Mutating a nanobody against an SRPBCC domain-containing protein

The target is an SRPBCC domain-containing protein from a Rhodothermaceae bacterium.

Target sequence: MFGIYHDVVLDIAPAKVFTAFSTETGLNSWWTDRCKADRRIGGTYEFYFDPDYHWSAEVIELTESKQITWIFTQADRDWTGTKLSFNLIHSDGKLLLRMEHTGWKARNHHFRHSSYWWAQYLRKLKESLVTTPE

Starting nanobody, numbered sequentially along the chain: QVQLQESGGGLVQPGGSLRLSCSASGSTSHIDIMGWYRQALGKQRELVANIGLFGSTNYIDSVKGRFTISRDNAKNMVYLQMNSLKPEDTAVYFCNAILILFPVEGAIFDYWGQGTQVTVSS

Computed backbone of the complex, before any changes:
């Protein structure tokens, strides 16, 4: 099993960062075109990517303003069964956003593509936090 | 689905200025690169300038120092400030957007506006 790992250093309040990757409005600001979020352990997130892509994941870990983990239940053959987590870690007066996308069966083209674009989309997330009111 | 609408074209004297605007609407959250192309009569469409999501710019040599591309991601707008215009800048100018639809493998989309005429004549 393989994983994609990224750390992003932030100078933003943890609650604001957590809102950006855990809520419908937050996810729509940097990643999804539409999102339905049932934000509880066992809840389902529905991720929509236009024109016609609809992926689903179940929340398996959740700690407010600290971390969320999903397992993808309906995606494509590569993403289905993978786990995505965002963790907020305090270190030396700074906030670290740690992204992990684990459970990949192969380091295929889609894995390598996702590794690159995760980095780009995490930068979009960081930029969105400058423009999003608390 | 992204729709692009240009504005700001027109007739101008040599040495004059114009500012082109392009508004993106629809599924805009995945737009990666926006840019301007131009097509003069009897010629192929050519890149003029583009700008990445994080502000990196690229210009063809013939417009460097005269044209400035800029982007407002919050408004989904791209602009081309054209100064010191020359007759050879006469063309239809097209707005372009390139989308990368992460997480979908191989989903790259290329969208074009209808174009706006820029005419530079003495």
């Amino acid at each position: 099993m393989f994983g994609i790992y990224h750390d992003v250093v932030l100078d933003i309040a943890p609650a604001k960062v957590f809102t950006a990757f855990s809520t419908e409005t937050g996810l729509n600001s940097w990643w999804t075109d539409r999102c339905k979020a049932d934000r509880r352990i066992g809840g389902t997130y529905e991720f929509y990517f236009d024109p016609d892509y609809h992926w689903s994941a179940e929340v398996i870990e959740l700690t407010e303003s600290k971390q969320i983990t999903w397992i993808f239940t309906q995606a494509d053959r590569d993403w289905t069964g993978t786990k995505l987590s965002f963790n907020l870690i305090h270190s030396d007066g700074k906030l670290l956003l740690r992204m992990e996308h684990t459970g990949w069966k192969a380091r295929n083209h889609h894995f390598r593509h996702s590794s690159y674009w995760w980095a780009q989309y995490l930068r979009k997330l960081k930029e969105s936090l400058v423009t999003t009111p608390e | 689905q992204v729709q692009l609408q240009e504005s700001g074209g027109g007739l101008v004297q040599p040495g004059g200025s114009l500012r082109l605007s392009c508004s993106a609407s629809g599924s805009t959250s995945h737009i990666d690169i926006m840019g301007w192309y131009r097509q003069a009569l009897g010629k192929q469409r050519e890149l003029v300038a583009n700008i990445g999501l994080f502000g990196s710019t690229n210009y063809i040599d013939s417009v460097k120092g005269r044209f400035t591309i800029s982007r407002d991601n919050a408004k989904n707008m791209v602009y081309l400030q054209m100064n010191s215009l020359k007759p050879e800048d006469t063309a239809v100018y097209f707005c372009n957007a390139i989308l990368i639809l992460f997480p979908v493998e191989g989903a790259i989309f290329d969208y074009w506006g209808q174009g706006t005429q820029v005419t530079v004549s003495s």

None of these binders has been made or tested, so every structure and every effect on binding is a prediction.

1. The first variant is I100E, in CDR3. The isoleucine rests against the target's helical W117, and its backbone hydrogen bonds to the target's Y121. Predicted binding is essentially unchanged, so the starting design remains the current lead. The glutamate lies against H113 and W117 of the target and hydrogen bonds to both, while the backbone bond to Y121 disappears. This looks like an even exchange, with the new polar contacts perhaps just paying for the water stripped from the carboxylate.

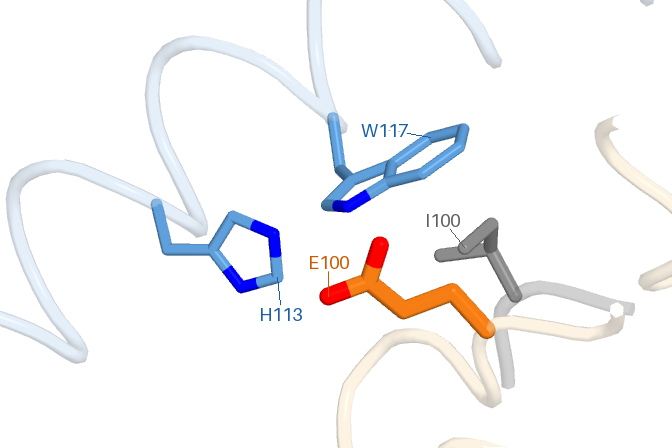
I100E beside the target's H113 and W117, with the old side chain in gray, the new one in orange and target residues in blue. In every panel, a dashed line is a polar contact in that particular model; the discussion ignores those that don't recur across predictions.

2. S29D places an acid in CDR1, where the serine hydrogen bonds through its backbone to the target's K124. The variant ranks far lower and is dropped. It has no reliably placed complex, so there are no new contacts to read. An aspartate near a lysine might seem attractive, but the existing bond uses only the main chain. The target's D33 is also close by, and repulsion between the acids is a plausible cause.

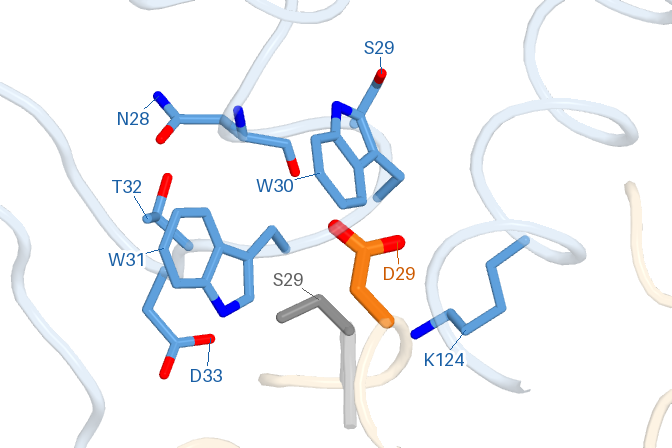
S29D with the target's N28, T32, D33 and K124.

3. Next comes I100E+F102V. Besides the I100 contacts with W117 and Y121, this involves CDR3's F102, whose ring sits among the target's W31, W79, S114, W117, W118 and Y121 and whose backbone bonds to W31. The pair scores below the current lead, and its binding mode is uncertain. Since I100E alone makes little difference, F102V is the likelier cause. A short, branched valine would leave much of this aromatic pocket empty.

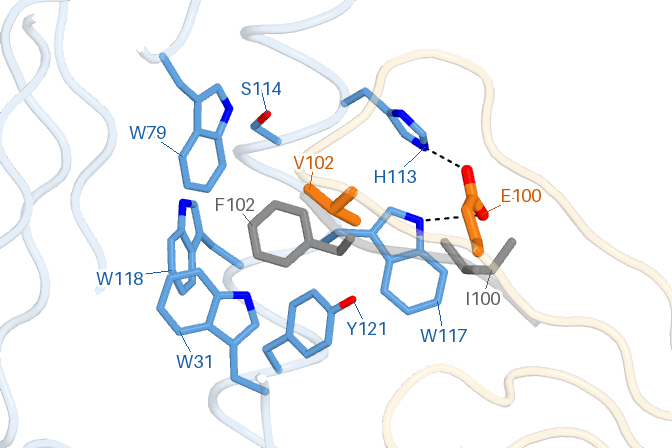
I100E+F102V among the target's W31, W79, H113, W117, W118 and Y121.

4. F102Q replaces the same ring, in the same tryptophan-lined pocket, with a polar amide. It comes out behind in the prediction. The glutamine still reaches most of the pocket wall and makes hydrogen bonds to the target's W31 and S114, with another from its backbone to H110. However, the binder's I100 loses its bond to Y121, L101 leaves F49, and L53 leaves K124. Hydrogen bonds apparently cannot make up for a nonpolar ring that fills the cavity.

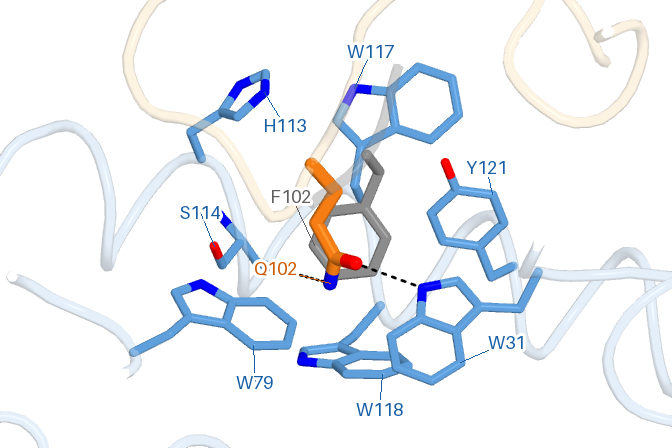
F102Q with the target's W31, W79, S114, W117, W118 and Y121.

5. L101F enlarges the neighboring CDR3 residue, a leucine lying on the target's strand residues F49 and Y53. The variant ranks level with the current lead and is not kept. Instead of stacking on those rings, the phenylalanine contacts the target's D50. Small gains appear elsewhere, including a hydrogen bond from the binder's S27 to the target's D33, and these may offset the lost aromatic contacts.

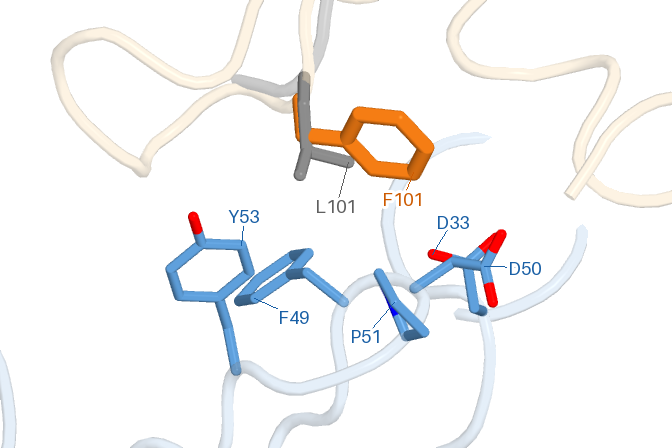
L101F near the target's F49, D50 and Y53.

6. F102Y adds only a hydroxyl to the ring enclosed by the target's W31, W79, W117, W118 and Y121. Predicted binding is sharply reduced, and the complex no longer settles into a trustworthy arrangement. I would infer that the pocket has neither room nor a partner for a hydroxyl at the tip of the ring. Taken with valine and glutamine, this suggests a site selective for both shape and nonpolar character.

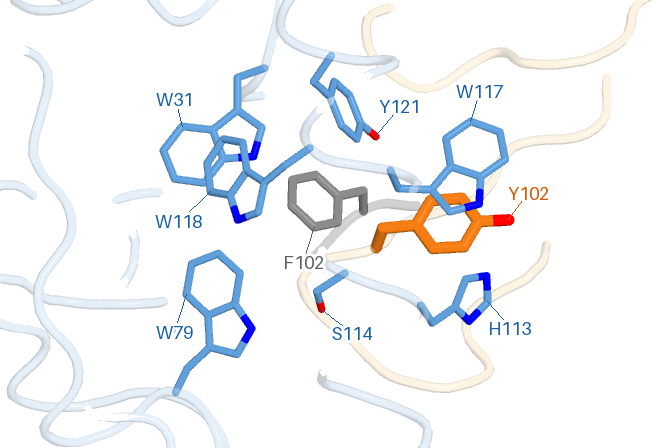
F102Y in the pocket formed by the target's W31, W79, W117, W118 and Y121.

7. In CDR2, F54L changes a phenylalanine that lies across the target's helical R123, K124 and E127. The mutation is predicted to destabilize the complex and is set aside. The variant cannot be positioned with confidence, so the explanation is tentative. These charged residues have long aliphatic stems, which a broad, flat ring probably covers better than leucine can.

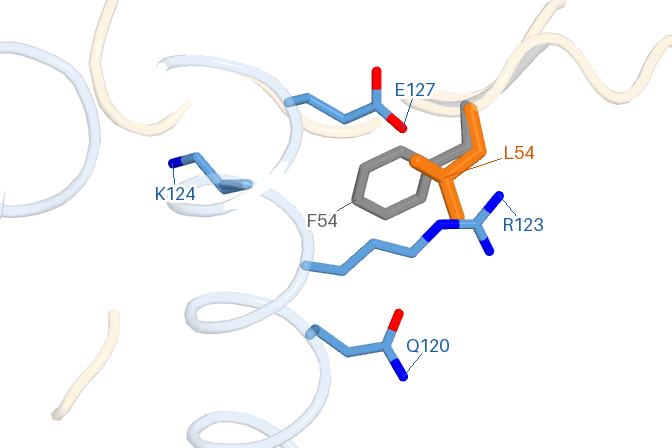
F54L, superimposed on the earlier design's pose, with the target's R123, K124 and E127.

8. S27Q lengthens a CDR1 serine that hydrogen bonds to the target's loop residue D50. The variant scores about the same, leaving the starting design in place. The glutamine turns to the target's D33, touching it and donating a hydrogen bond. One acidic partner has been swapped for another, evidently for no net gain.

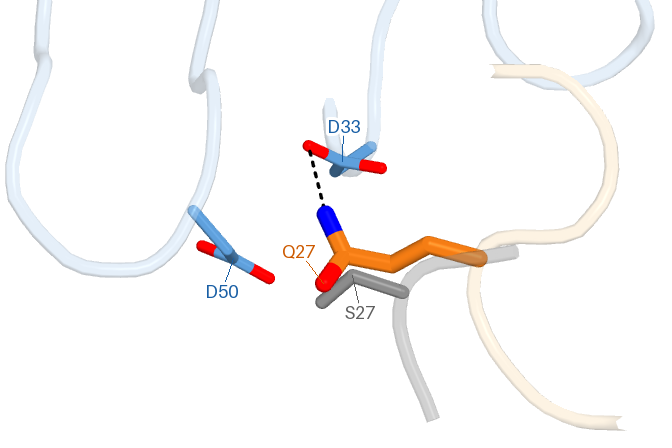
S27Q with the target's D33 and D50.

9. D32W alters a CDR1 aspartate whose only contact is with the target's W117. It ranks higher and becomes the current lead. The indole spreads over W117, Q120, Y121 and K124 of the target and hydrogen bonds to Y121, although the binder's F102 gives up its packing against W31. The likely benefit is that a large ring buries a stretch of helix that the small, charged aspartate left mostly uncovered.

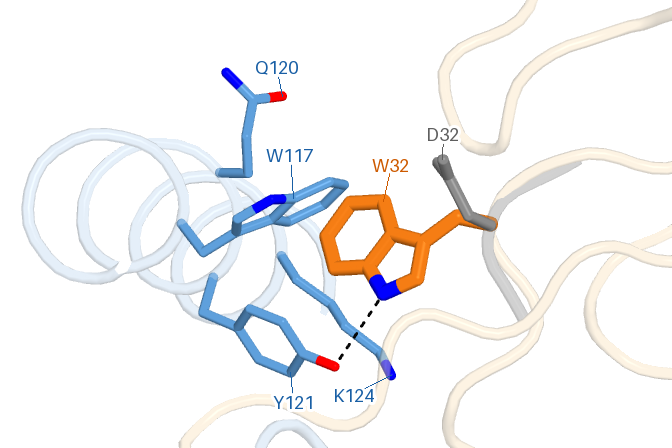
D32W against the target's W117, Q120, Y121 and K124.

10. L99K+P103V changes two CDR3 positions. L99 has no persistent target contact, whereas P103 nestles against the target's W31, F49, W55 and W79 and bonds through its backbone to H110. The variant comes out ahead in the prediction, and both mutations are carried forward. K99 hydrogen bonds to the backbone of the target's D50, bringing positive charge to an acidic loop. V103 keeps F49, W55 and W79, while the binder's F102 now makes the backbone bond to H110 in place of its bond to W31. Either the lysine or the adjusted loop could be responsible, since neither mutation is tried alone.

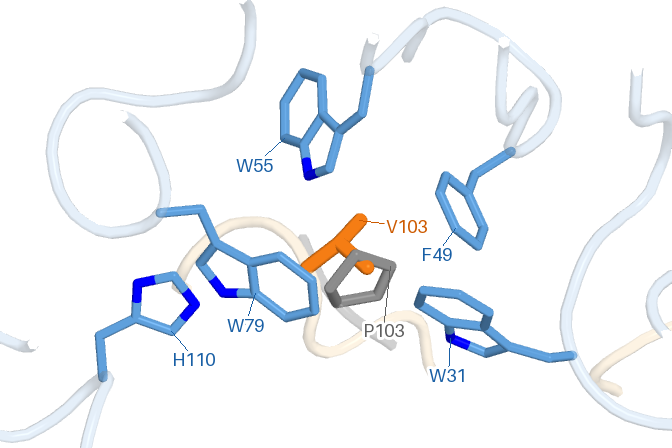
P103V with the target's W31, F49, W55, W79 and H110.

11. S29Y+K99N+A107M spans CDR1 and CDR3. In the current lead, S29 only grazes the target's D33, K99 bonds to the backbone of D50, and A107 touches Y53. Predicted binding is reduced, and none of the three is kept. The tyrosine rests on the target's own S29 and makes a backbone bond to K124, and the methionine stays on Y53. N99 finds no lasting partner, and the binder's L101 loses the target's Y53. Removing the lysine from the acidic loop is a reasonable suspect, but the bulkier side chains may contribute too.

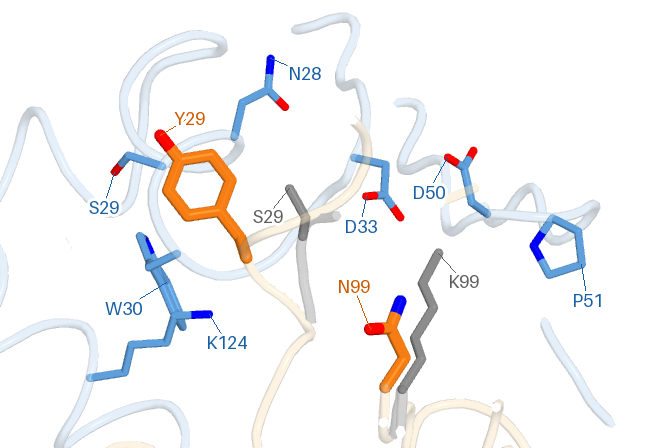
S29Y and K99N with the target's S29, D33, D50 and K124.

12. S29K returns to the CDR1 serine that lightly brushes the target's D33. This variant scores above the current lead and replaces it. The lysine runs alongside D33 and hydrogen bonds to the backbone of the target's N28 and T32, while its own backbone bonds to K124. A few contacts elsewhere lapse, including that of the binder's A107 with Y53. Backbone carbonyls and a nearby carboxylate should welcome an ammonium group, which would also explain why aspartate does so poorly here.

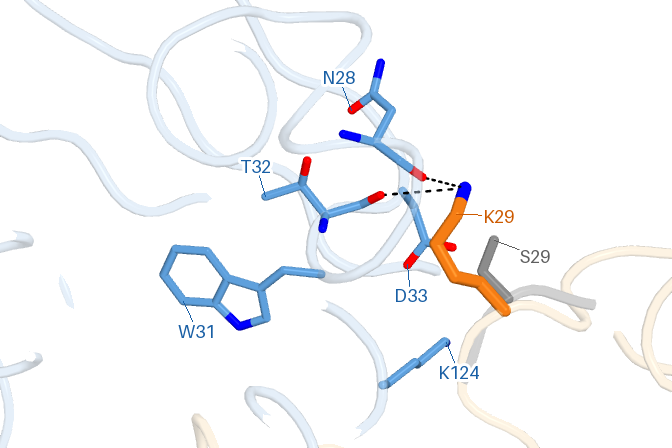
S29K with the target's N28, T32, D33 and K124.

13. V103M puts a longer, flexible side chain into the CDR3 position that contacts the target's W31, F49, W55 and W79. Predicted binding is unchanged, and valine stays. Methionine touches exactly the same residues. With proline also accommodated, this aromatic patch seems to accept nonpolar side chains of several shapes, unlike the pocket around the binder's F102.

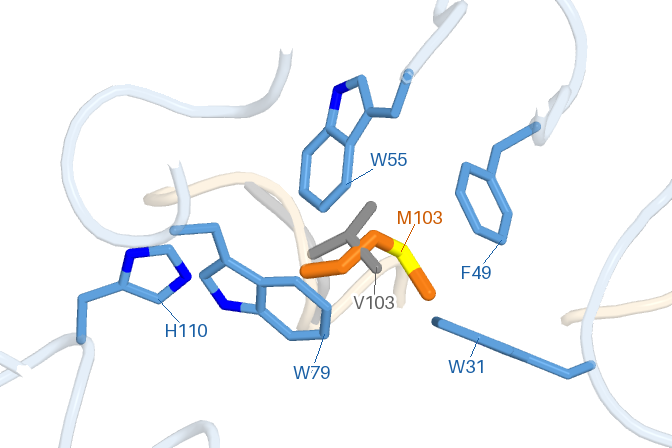
V103M against the target's W31, F49, W55 and W79.

14. F54H substitutes a smaller, polar ring for the CDR2 phenylalanine spanning the target's R123, K124 and E127. It ranks lower and is not adopted. Histidine retains R123 but loses K124 and E127. Leucine offers hydrophobicity and histidine a flat ring, yet both fall short, so the position probably needs a ring that is both broad and nonpolar.

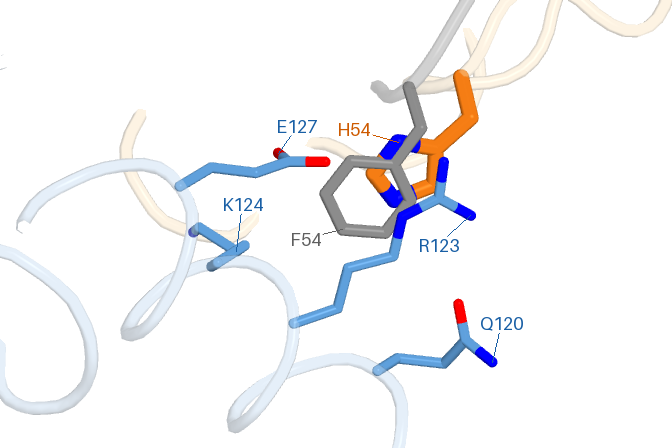
F54H beside the target's R123, K124 and E127.

15. W32D restores the original aspartate in place of the tryptophan that covers the target's W117, Q120, Y121 and K124 and hydrogen bonds to Y121. The reversion is predicted to destabilize the complex greatly, so tryptophan is retained. Aspartate again reaches only W117. The later mutations evidently do not compensate, which supports the view that covering this helix is central to the modelled interface.

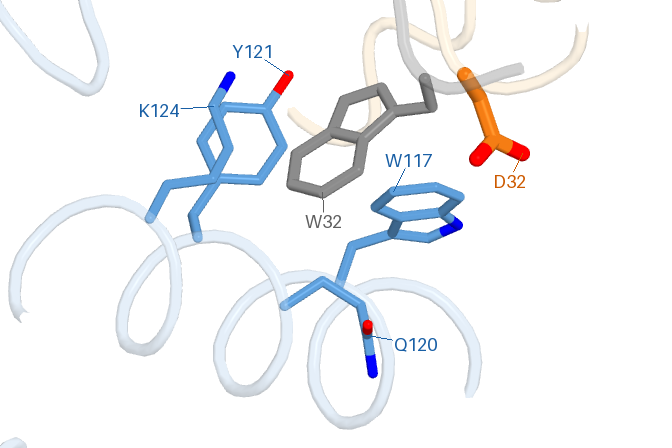
W32D with the target's W117, Q120, Y121 and K124.

16. S27Y+V104K+E105K combines one CDR1 mutation with two in CDR3. S27 touches and hydrogen bonds to the target's D50, V104 lies on Y53 and W55, and E105 contacts and hydrogen bonds to H109 and H110. Predicted binding is improved, and the variant becomes the current lead. Y27 rests on the target's D50 and P51. K104 preserves the contacts with Y53 and W55 and adds a salt bridge to D76, while K105 stays against H110 and bonds to D76 through its backbone. The binder's K99 now forms a salt bridge with D50 instead of its backbone bond, and Q1 hydrogen bonds to the target's D52. Better charge matching is a likely contributor, especially as E105 sits near the target's D78 in the starting design, but the three mutations cannot be credited separately.

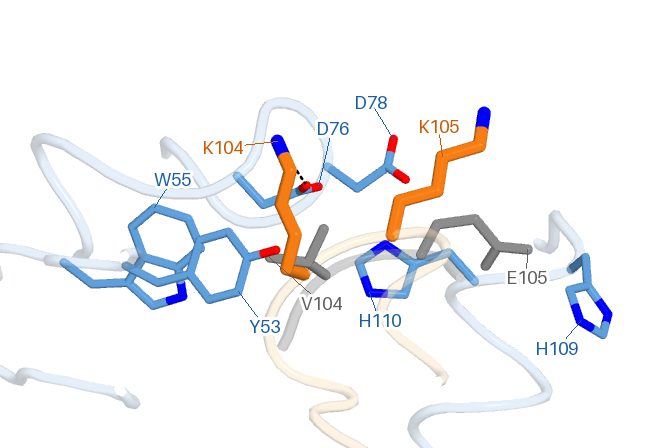
V104K and E105K with the target's Y53, W55, D76, D78 and H110.

This last variant is the best overall. It carries S27Y+S29K+D32W+L99K+P103V+V104K+E105K, ranks far above the starting design, and has a confidently predicted interface.

Final nanobody: QVQLQESGGGLVQPGGSLRLSCSASGYTKHIWIMGWYRQALGKQRELVANIGLFGSTNYIDSVKGRFTISRDNAKNMVYLQMNSLKPEDTAVYFCNAIKILFVKKGAIFDYWGQGTQVTVSS

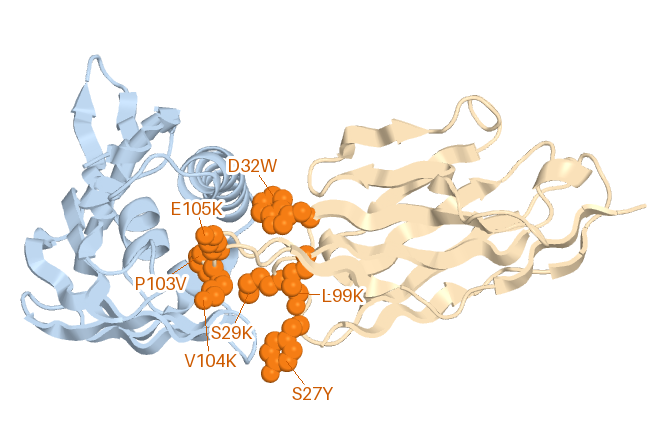
The whole final complex, with the target in pale blue, the binder in pale orange and the side chains that differ from the start as orange spheres.

The predictions favor a binder built around three aromatic side chains. F102 fills the pocket lined by the target's W79, W117, W118 and Y121, W32 covers the helix from W117 to K124, and F54 continues along it over R123, K124 and E127. Supporting these, the binder's H30 hydrogen bonds to the target's W31, D33 and Y121 in both the starting and final designs, though it is never varied. Binder position 103 suits a nonpolar residue against the target's F49, W55 and W79, with some freedom of shape, and positions 27, 100 and 101 tolerate the alternatives tried.

Around this core, the predictions favor positive charge facing the target's acidic residues and backbone carbonyls. The clearest case is lysine at binder position 29, near the target's D33. Lysines at 99, 104 and 105, facing the D50 and D76 loops, have support only in combination with other mutations. The changes to avoid are aspartate at 29 or 32, a smaller or more polar residue at 54, and any reshaping or added polarity at 102, even a single hydroxyl.